The target is an ATP-binding protein from Prolixibacteraceae.

Target sequence: MNKNPEILAIKSDKQELKKVEQFLSRIFDENELPQKCFNKVLLCISEAVINSIEHGNKNDSRKKVDIEINCMKGNISIAVHDEGEGFDYTQVDDPTLRNNIKKEAGRGIHIIKSLCNHVEFRNEGKSVNINIDLQ

Starting antibody Fv, numbered sequentially along each chain: VH: QVQLVQSGAEVKKPGASVKVSCKASGYTFTYHFIHWVRQAPGQGLEWVGWILPLSDLTFYAQKFRGRVTMTRDTSISTAYMELSRLRSDDTAVYYCARLFLQGSGISLDYWGRGTLVTVSS VL: QAVLTQPPSVSGAPGQRVTISCTGSSSNMGDDNEVHWYQQLPGTAPKLLIYGDNERHSGVPDRFSGSKSGTSASLAITGLQAEDEADYYCQSTGNSPITWVFGGGTQLTVL

Backbone model:
């Protein structure tokens, strides 16, 4: 397995998610990753990136989101970094919050935790690391 | 209970456009891919493309690129497929279906009842 | 045109066993591709029967079974019943995980 991470930087704009899909597709092809896992990984990385754009960088297109992907035997490791003020993803959204946008972000983190084998937040919430087992 | 409720039948002339809706209920809409599949009269199933409602990412079968647009409105849990520059051979029932993500499966576990689109002069 | 080949029709009597074949190429039905099966009753939407080559979807009787070997897959129905009369489709991915292909369909008649 190649130990060098694959790296992509995007602007904080949801239209950039097409670049993330293309990046992931190339990594799956180049590393011969199980194609049947692609949709699950795409869902997880999309949610992490959206949270960095909306909640980390507050949709400020001058700020970047950096995505690092490492492929290991039977596993894919994804790190997403933003330039925001930090956010504690373990304490996302009180269900009594009235803003549906905030509620949607909170549900996103729960989905990541339910699909991923490991989720770790670092750098005061500016980074999230996700590991997914590939069968 | 998972349901996909589609809009009613449409009759269109060649050159027009049609937009079919698919309202989801009974599950978290944003976290399941929606596929569109069509079936011309007396014919088999033909895949059109998919949308991921979470991110608005789409992918279209090559045959339909340039003529199909898939969108969604997450506030009403509804997916849309718009097909433009209609031809008589676009006459078909158009289905929406939810992607089944269990283990490694990539199959469609729940389908709408279909929307008949008839294209005639 | 379907890229997965199925017989146009098969038939059987009540209580008998029938099989429906699905044949592809190494690019759409090789070791990295899984085959799924759908049942379509007349005038209705398809419904999932078998996923991942051989796994029954919830509520599907155990008289339905799937298998795959090489670039060929098979749906078997034992103890054939009148309500099994339908069209059956196989489905796999194309040359990549984001593209999909269906077989041409098989009309099952119960005599």
């Amino acid at each position: 397995m190649n130990k060098n991470p694959e790296i992509l930087a995007i602007k904080s704009d949801k239209q950039e998610l097409k670049k993330v899909e293309q990046f992931l597709s190339r990594i799956f092809d180049e590393n011969e990753l199980p194609q049947k896992c692609f949709n699950k990984v795409l869902l997880c990385i999309s949610e992490a990136v959206i949270n960095s754009i909306e909640h980390g960088n507050k949709n400020d297109s001058r700020k970047k989101v950096d995505i690092e992907i490492n492929c290991m035997k039977g596993n894919i490791s994804i790190a997403v970094h933003d330039e925001g003020e930090g956010f504690d993803y373990t304490q996302v959204d009180d269900p009594t919050l009235r803003n549906n946008i905030k509620k949607e972000a909170g549900r996103g983190i729960h989905i990541i935790k339910s699909l991923c084998n490991h989720v770790e937040f670092r750098n005061e919430g500016k980074s999230v690391n996700i590991n997914i087992d590939l069968q | 209970q998972v349901q996909l409720v589609q809009s009613g039948a449409e009759v269109k002339k060649p050159g027009a456009s049609v937009k079919v809706s698919c309202k989801a209920s009974g599950y978290t809409f944003t976290y399941h891919f929606i596929h569109w599949v069509r079936q011309a009269p007396g014919q088999g199933l033909e895949w059109v493309g998919w949308i991921l409602p979470l991110s608005d990412l789409t992918f279209y079968a090559q045959k339909f690129r340039g003529r199909v647009t898939m969108t969604r409105d997450t506030s009403i849990s509804t997916a849309y497929m718009e097909l433009s520059r209609l031809r008589s051979d676009d006459t078909a029932v158009y289905y929406c279906a939810r992607l089944f993500l269990q283990g490694s499966g990539i199959s469609l576990d729940y389908w709408g009842r279909g929307t008949l689109v008839t294209v005639s002069s | 045109q379907a890229v997965l080949t199925q017989p146009p029709s098969v038939s059987g009597a009540p209580g008998q066993r029938v099989t429906i074949s699905c044949t592809g190429s190494s690019s759409n039905m090789g070791d990295d591709n899984e085959v799924h099966w759908y049942q379509q009753l007349p005038g209705t939407a398809p419904k999932l029967l078998i996923y991942g080559d051989n796994e029954r979807h919830s509520g599907v009787p155990d008289r339905f079974s799937g298998s795959k070997s090489g670039t060929s897959a098979s749906l078997a129905i034992t103890g054939l019943q009148a309500e099994d009369e339908a069209d059956y489709y196989c489905q796999s991915t194309g040359n990549s995980p984001i593209t999909w292909v269906f077989g041409g369909g098989t009309q099952l008649t119960v005599l």

All structures here are computed, and every effect on binding is a prediction, not a measurement.

## Candidate 1

Q: VH S55 grazes target L17, S46 and I50, while VH L101 grazes target N39 and L43. What happens with VH S55->Y and VH L101->H?

A: The pair is predicted to impair binding severely. No reliable pose emerges. Tyrosine may be too bulky here, though either swap could be responsible.

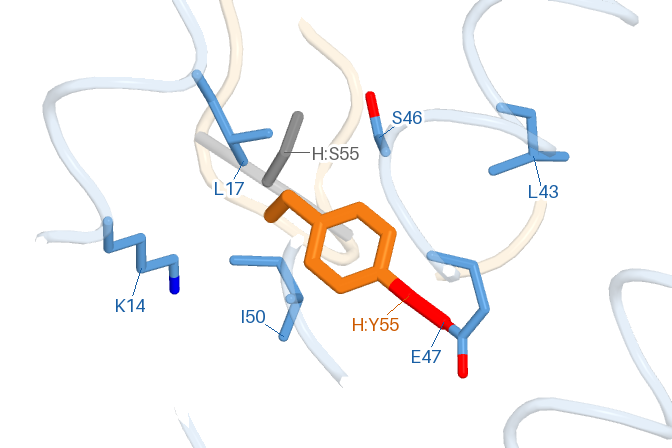
VH S55->Y near target L17, S46 and I50, with the old side chain gray, the new one orange and target residues blue. Each close-up shows one of several predicted models, with close polar atoms joined by dashes; the discussion ignores those that don't recur across predictions.

## Candidate 2

Q: VH Y31 rests against target I111, and VH L101 skims target N39 and L43. How do VH Y31->R and VH L101->K fare?

A: This candidate is far less likely to bind, by the model. Its placement is uncertain, but positive charges plausibly suit these partly hydrophobic surroundings poorly.

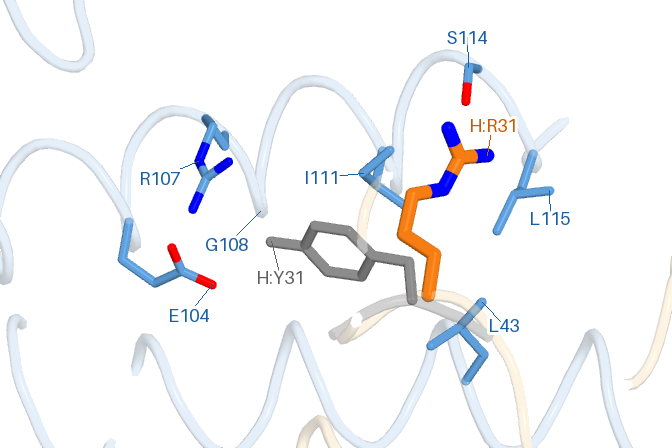
VH Y31->R, overlaid on the reference pose, near target L43, R107 and I111.

## Candidate 3

Q: VH W50 lightly contacts target L42, and VL P97 lies against target Q35 and F38. What follows from VH W50->Q with VL P97->L?

A: A large predicted loss follows. The model cannot settle on a complex; losing the aromatic ring or proline's rigidity might explain why.

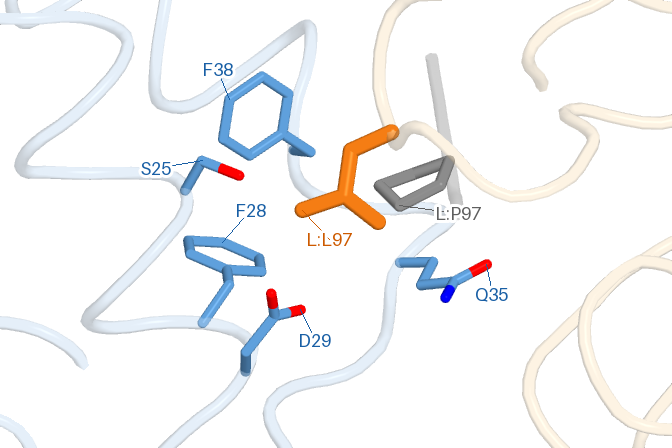
VL P97->L near target F28, Q35 and F38.

## Candidate 4

Q: VH S55 just reaches target L17, S46 and I50. What does VH S55->A do alone?

A: It is predicted to improve binding, and this candidate replaces the start as the reference. Alanine keeps the same light contacts, while VL T93 gains a hydrogen bond to target Q35. A small nonpolar side chain probably suits the neighboring leucine and isoleucine better than a hydroxyl does.

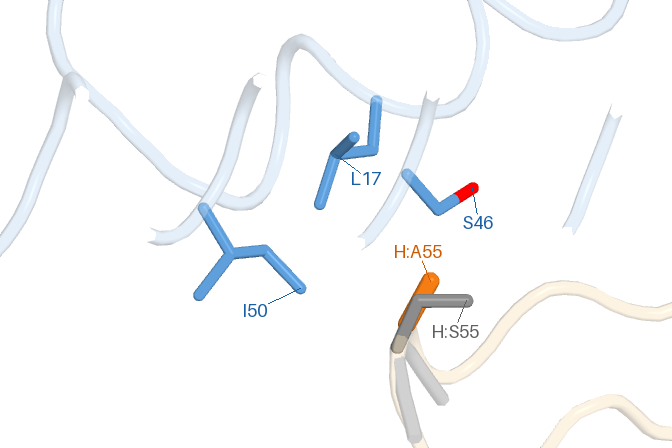
VH S55->A beside target L17, S46 and I50.

## Candidate 5

Q: VH L57 nestles among target L17, K18, E21 and L42; VL P97 meets target Q35 and F38. What about VH L57->F with VL P97->S?

A: The candidate is predicted to bind much more weakly. Phenylalanine loses target K18, and serine only brushes target Q35. Hydrogen bonds vanish from the VH T58 backbone to target K18 and from VL N33 and VL T93 to target Q35. Both patches seem disturbed, although VH Y31 now reaches target R107.

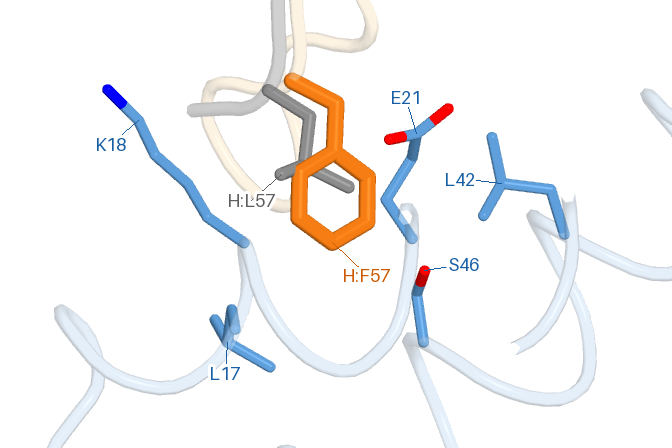
VH L57->F among target L17, K18, E21 and L42.

## Candidate 6

Q: VH Y31 hydrogen-bonds to target E47 and leans on it and I111; VL P97 contacts target Q35 and F38. Where do VH Y31->E and VL P97->M lead?

A: They lead to a large predicted loss, with no dependable pose. Glutamate may repel target E47, but its effect cannot be separated from methionine's.

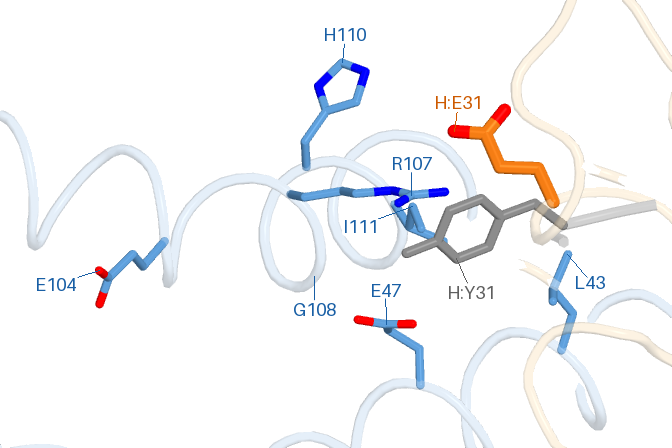
VH Y31->E near target E47, R107 and I111.

## Candidate 7

Q: VL N33 hydrogen-bonds to target Q35, and VL P97 sits against target Q35 and F38. How do VL N33->S and VL P97->T compare?

A: This candidate is predicted to bind more tightly and becomes the reference. Serine preserves the hydrogen bond, and threonine adds target F28 to proline's contacts. VH Y31 also gains a hydrogen bond to the target G108 backbone, and VL D32 meets target P34. Broader packing may help, though neither swap is tested alone.

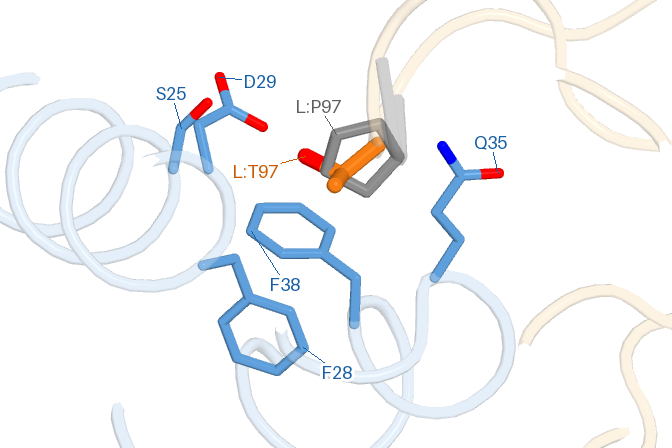
VL P97->T beside target F28, Q35 and F38.

## Candidate 8

Q: VH Y31 touches target E47, G108 and I111, bonding to that glycine's backbone; VH L101 presses on target N39. What comes of VH Y31->Q and VH L101->Y?

A: Binding is predicted to weaken sharply. Glutamine hydrogen-bonds to target E47 and retains target I111 but loses G108, while the new tyrosine meets target L43. VL S33 and VL T93 let go of target Q35, suggesting that the disturbance spreads across the interface.

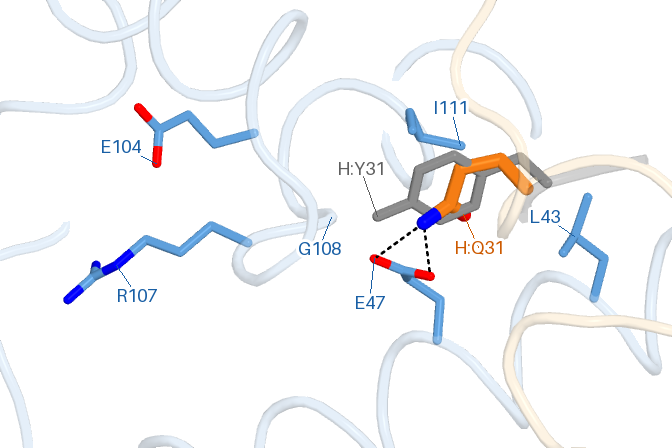
VH Y31->Q near target E47, G108 and I111.

## Candidate 9

Q: VH I106 lies against target K36. What does VH I106->T change?

A: Predicted binding is about the same, so the reference stays. Threonine still meets target K36, suggesting some tolerance here, although VH contacts with target L17, K18 and N39 drop away elsewhere.

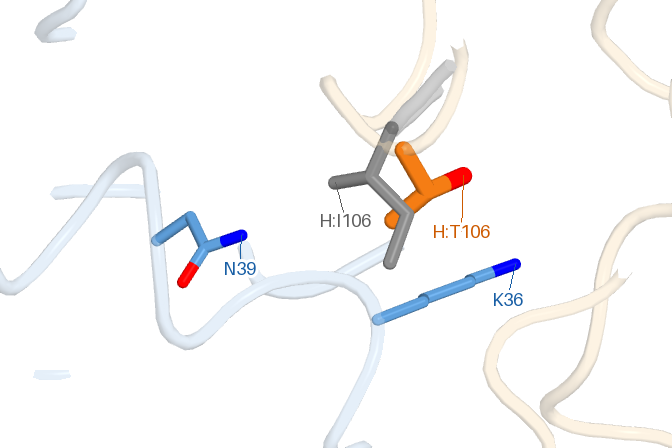
VH I106->T beside target K36 and N39.

## Candidate 10

Q: VH T30 has no lasting target contact, VH I106 meets target K36, and VL T97 rests on target F28, Q35 and F38. What results from VH T30->A, VH I106->V and VL T97->P?

A: The result is a predicted gain, and all three enter the reference. Alanine makes no steady contact, valine keeps target K36, and the restored proline merely grazes target Q35. VL S96 now hydrogen-bonds to target D29, and VL I98 adds packing and a backbone hydrogen bond to target Q35.

This reseated loop may outweigh lost VH hydrogen bonds to target G108 and K18 and lost VH L101 packing against target N39. No single swap can take the credit.

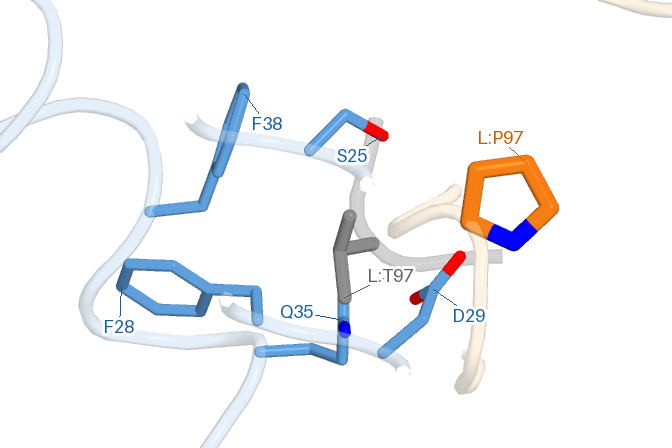
VL T97->P near target F28, D29, Q35 and F38.

## Candidate 11

Q: VL G94 brushes target Q35. How does VL G94->R fare?

A: Predicted binding is essentially unchanged, and the swap is not kept. Arginine finds no steady partner. Elsewhere, gains by VH T58 and VH L101 may offset losses by VH G103 and VH S104.

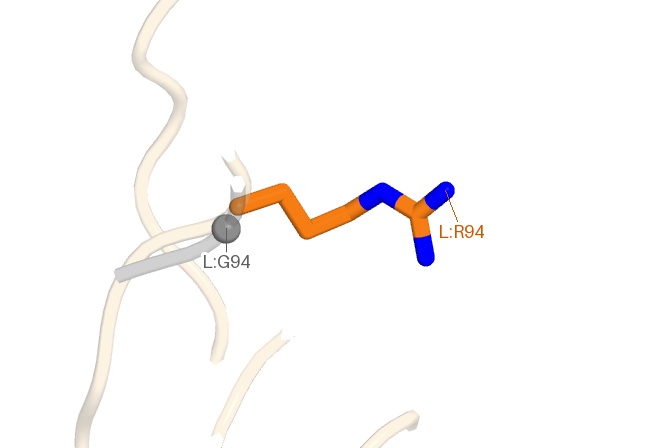
VL G94->R, with no target residue close enough to draw.

## Candidate 12

Q: VH L52 contacts target L43; VL I98 contacts target Q35 and F38, its backbone hydrogen-bonding to the former. What happens with VH L52->A and VL I98->Y?

A: Binding becomes far less likely, by the model, and no trustworthy pose remains. Alanine could leave a gap, or tyrosine could crowd its neighbors.

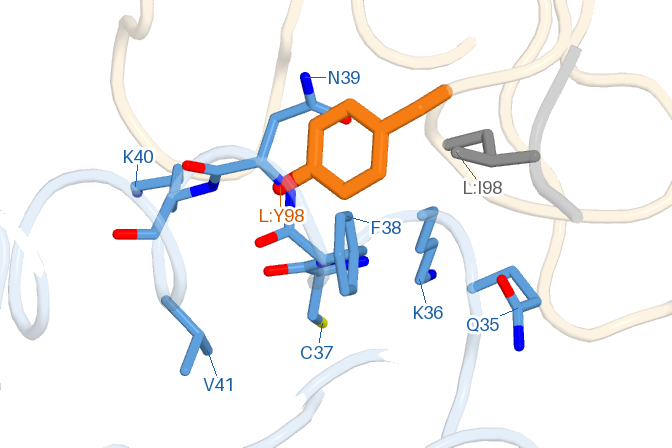
VL I98->Y, overlaid on the reference pose, near target Q35, F38 and N39.

## Candidate 13

Q: VH W50 now presses against target L42. What does VH W50->N do?

A: This swap alone is predicted to impair binding greatly. Asparagine makes no stable contact, VH F33 loses target L42, VH L57 loses target L17, and VL S96 loses target D29. New contacts by VH Y31 and VH F59 do not compensate. Tryptophan probably both covers the leucine and braces neighboring side chains.

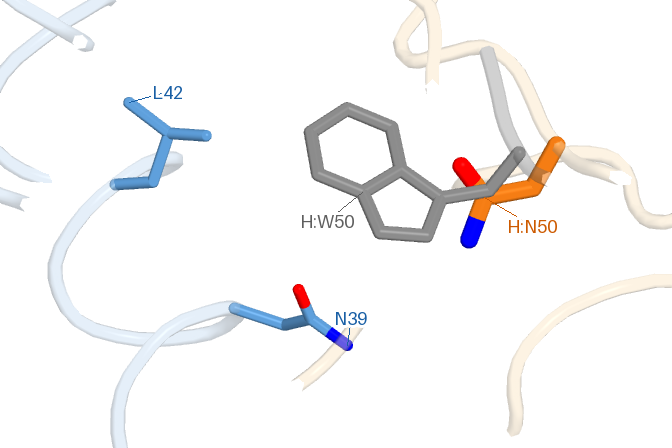
VH W50->N near target N39 and L42.

## Candidate 14

Q: VH F33 covers target N39 and L42, VL E34 forms a salt bridge with target K36, and VL P97 skims target Q35. What about VH F33->L, VL E34->L and VL P97->D?

A: Together they bring a large predicted loss and no credible pose. Leucine cannot form the salt bridge, which may contribute, but the three effects are inseparable.

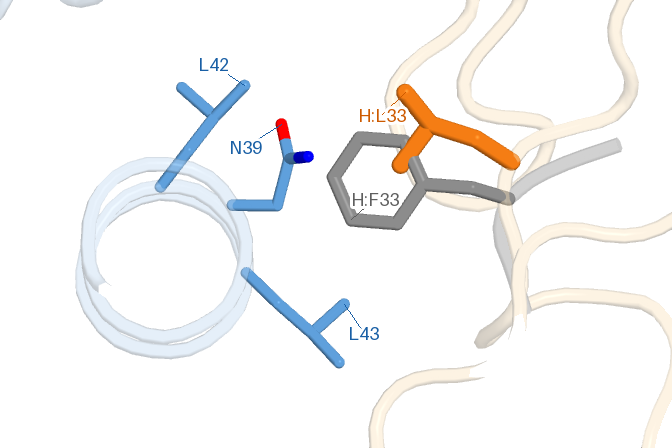
VH F33->L near target N39, L42 and L43.

## What the predictions favor

Candidate 10 ranks best and is predicted to bind far more tightly than the start. It carries VH T30->A, VH S55->A, VH I106->V and VL N33->S.

Its sequence: VH: QVQLVQSGAEVKKPGASVKVSCKASGYTFAYHFIHWVRQAPGQGLEWVGWILPLADLTFYAQKFRGRVTMTRDTSISTAYMELSRLRSDDTAVYYCARLFLQGSGVSLDYWGRGTLVTVSS VL: QAVLTQPPSVSGAPGQRVTISCTGSSSNMGDDSEVHWYQQLPGTAPKLLIYGDNERHSGVPDRFSGSKSGTSASLAITGLQAEDEADYYCQSTGNSPITWVFGGGTQLTVL

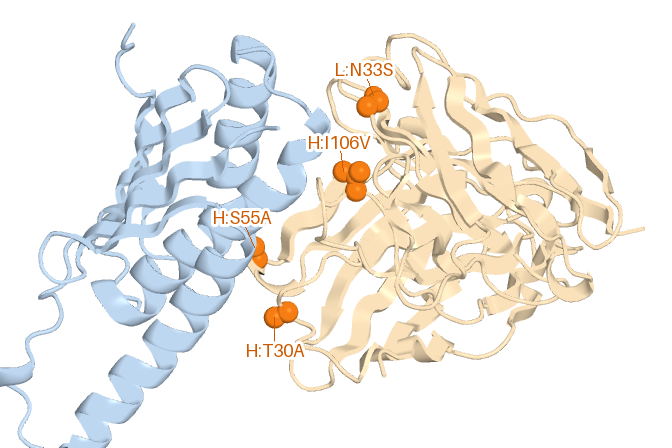
The final complex, with the target pale blue, the binder pale orange and side chains that differ from the start as orange spheres.

The predictions favor hydrophobic cover for the target's helices: aromatic VH F33 and VH W50 on target L42, leucines at VH 52, 54 and 57 across target L43, I50 and L17, and a small alanine at VH 55. Among these, single swaps support only VH W50 and VH A55.

Around that core, they favor VH Y31 against target E47 and I111, VH L101 against target L43 and L115, and acidic VL E34 with a branched VH 106 at target K36. VL S96 and VL I98 engage target D29, Q35 and F38, with proline or threonine between them.

They argue against a small polar residue at VH 50. On the weaker evidence of combined swaps, they also disfavor replacing VH Y31 or VH L101, shrinking VH F33 or VH L52, removing the salt bridge, and adding aromatic bulk at VH 55, VH 57 or VL 98.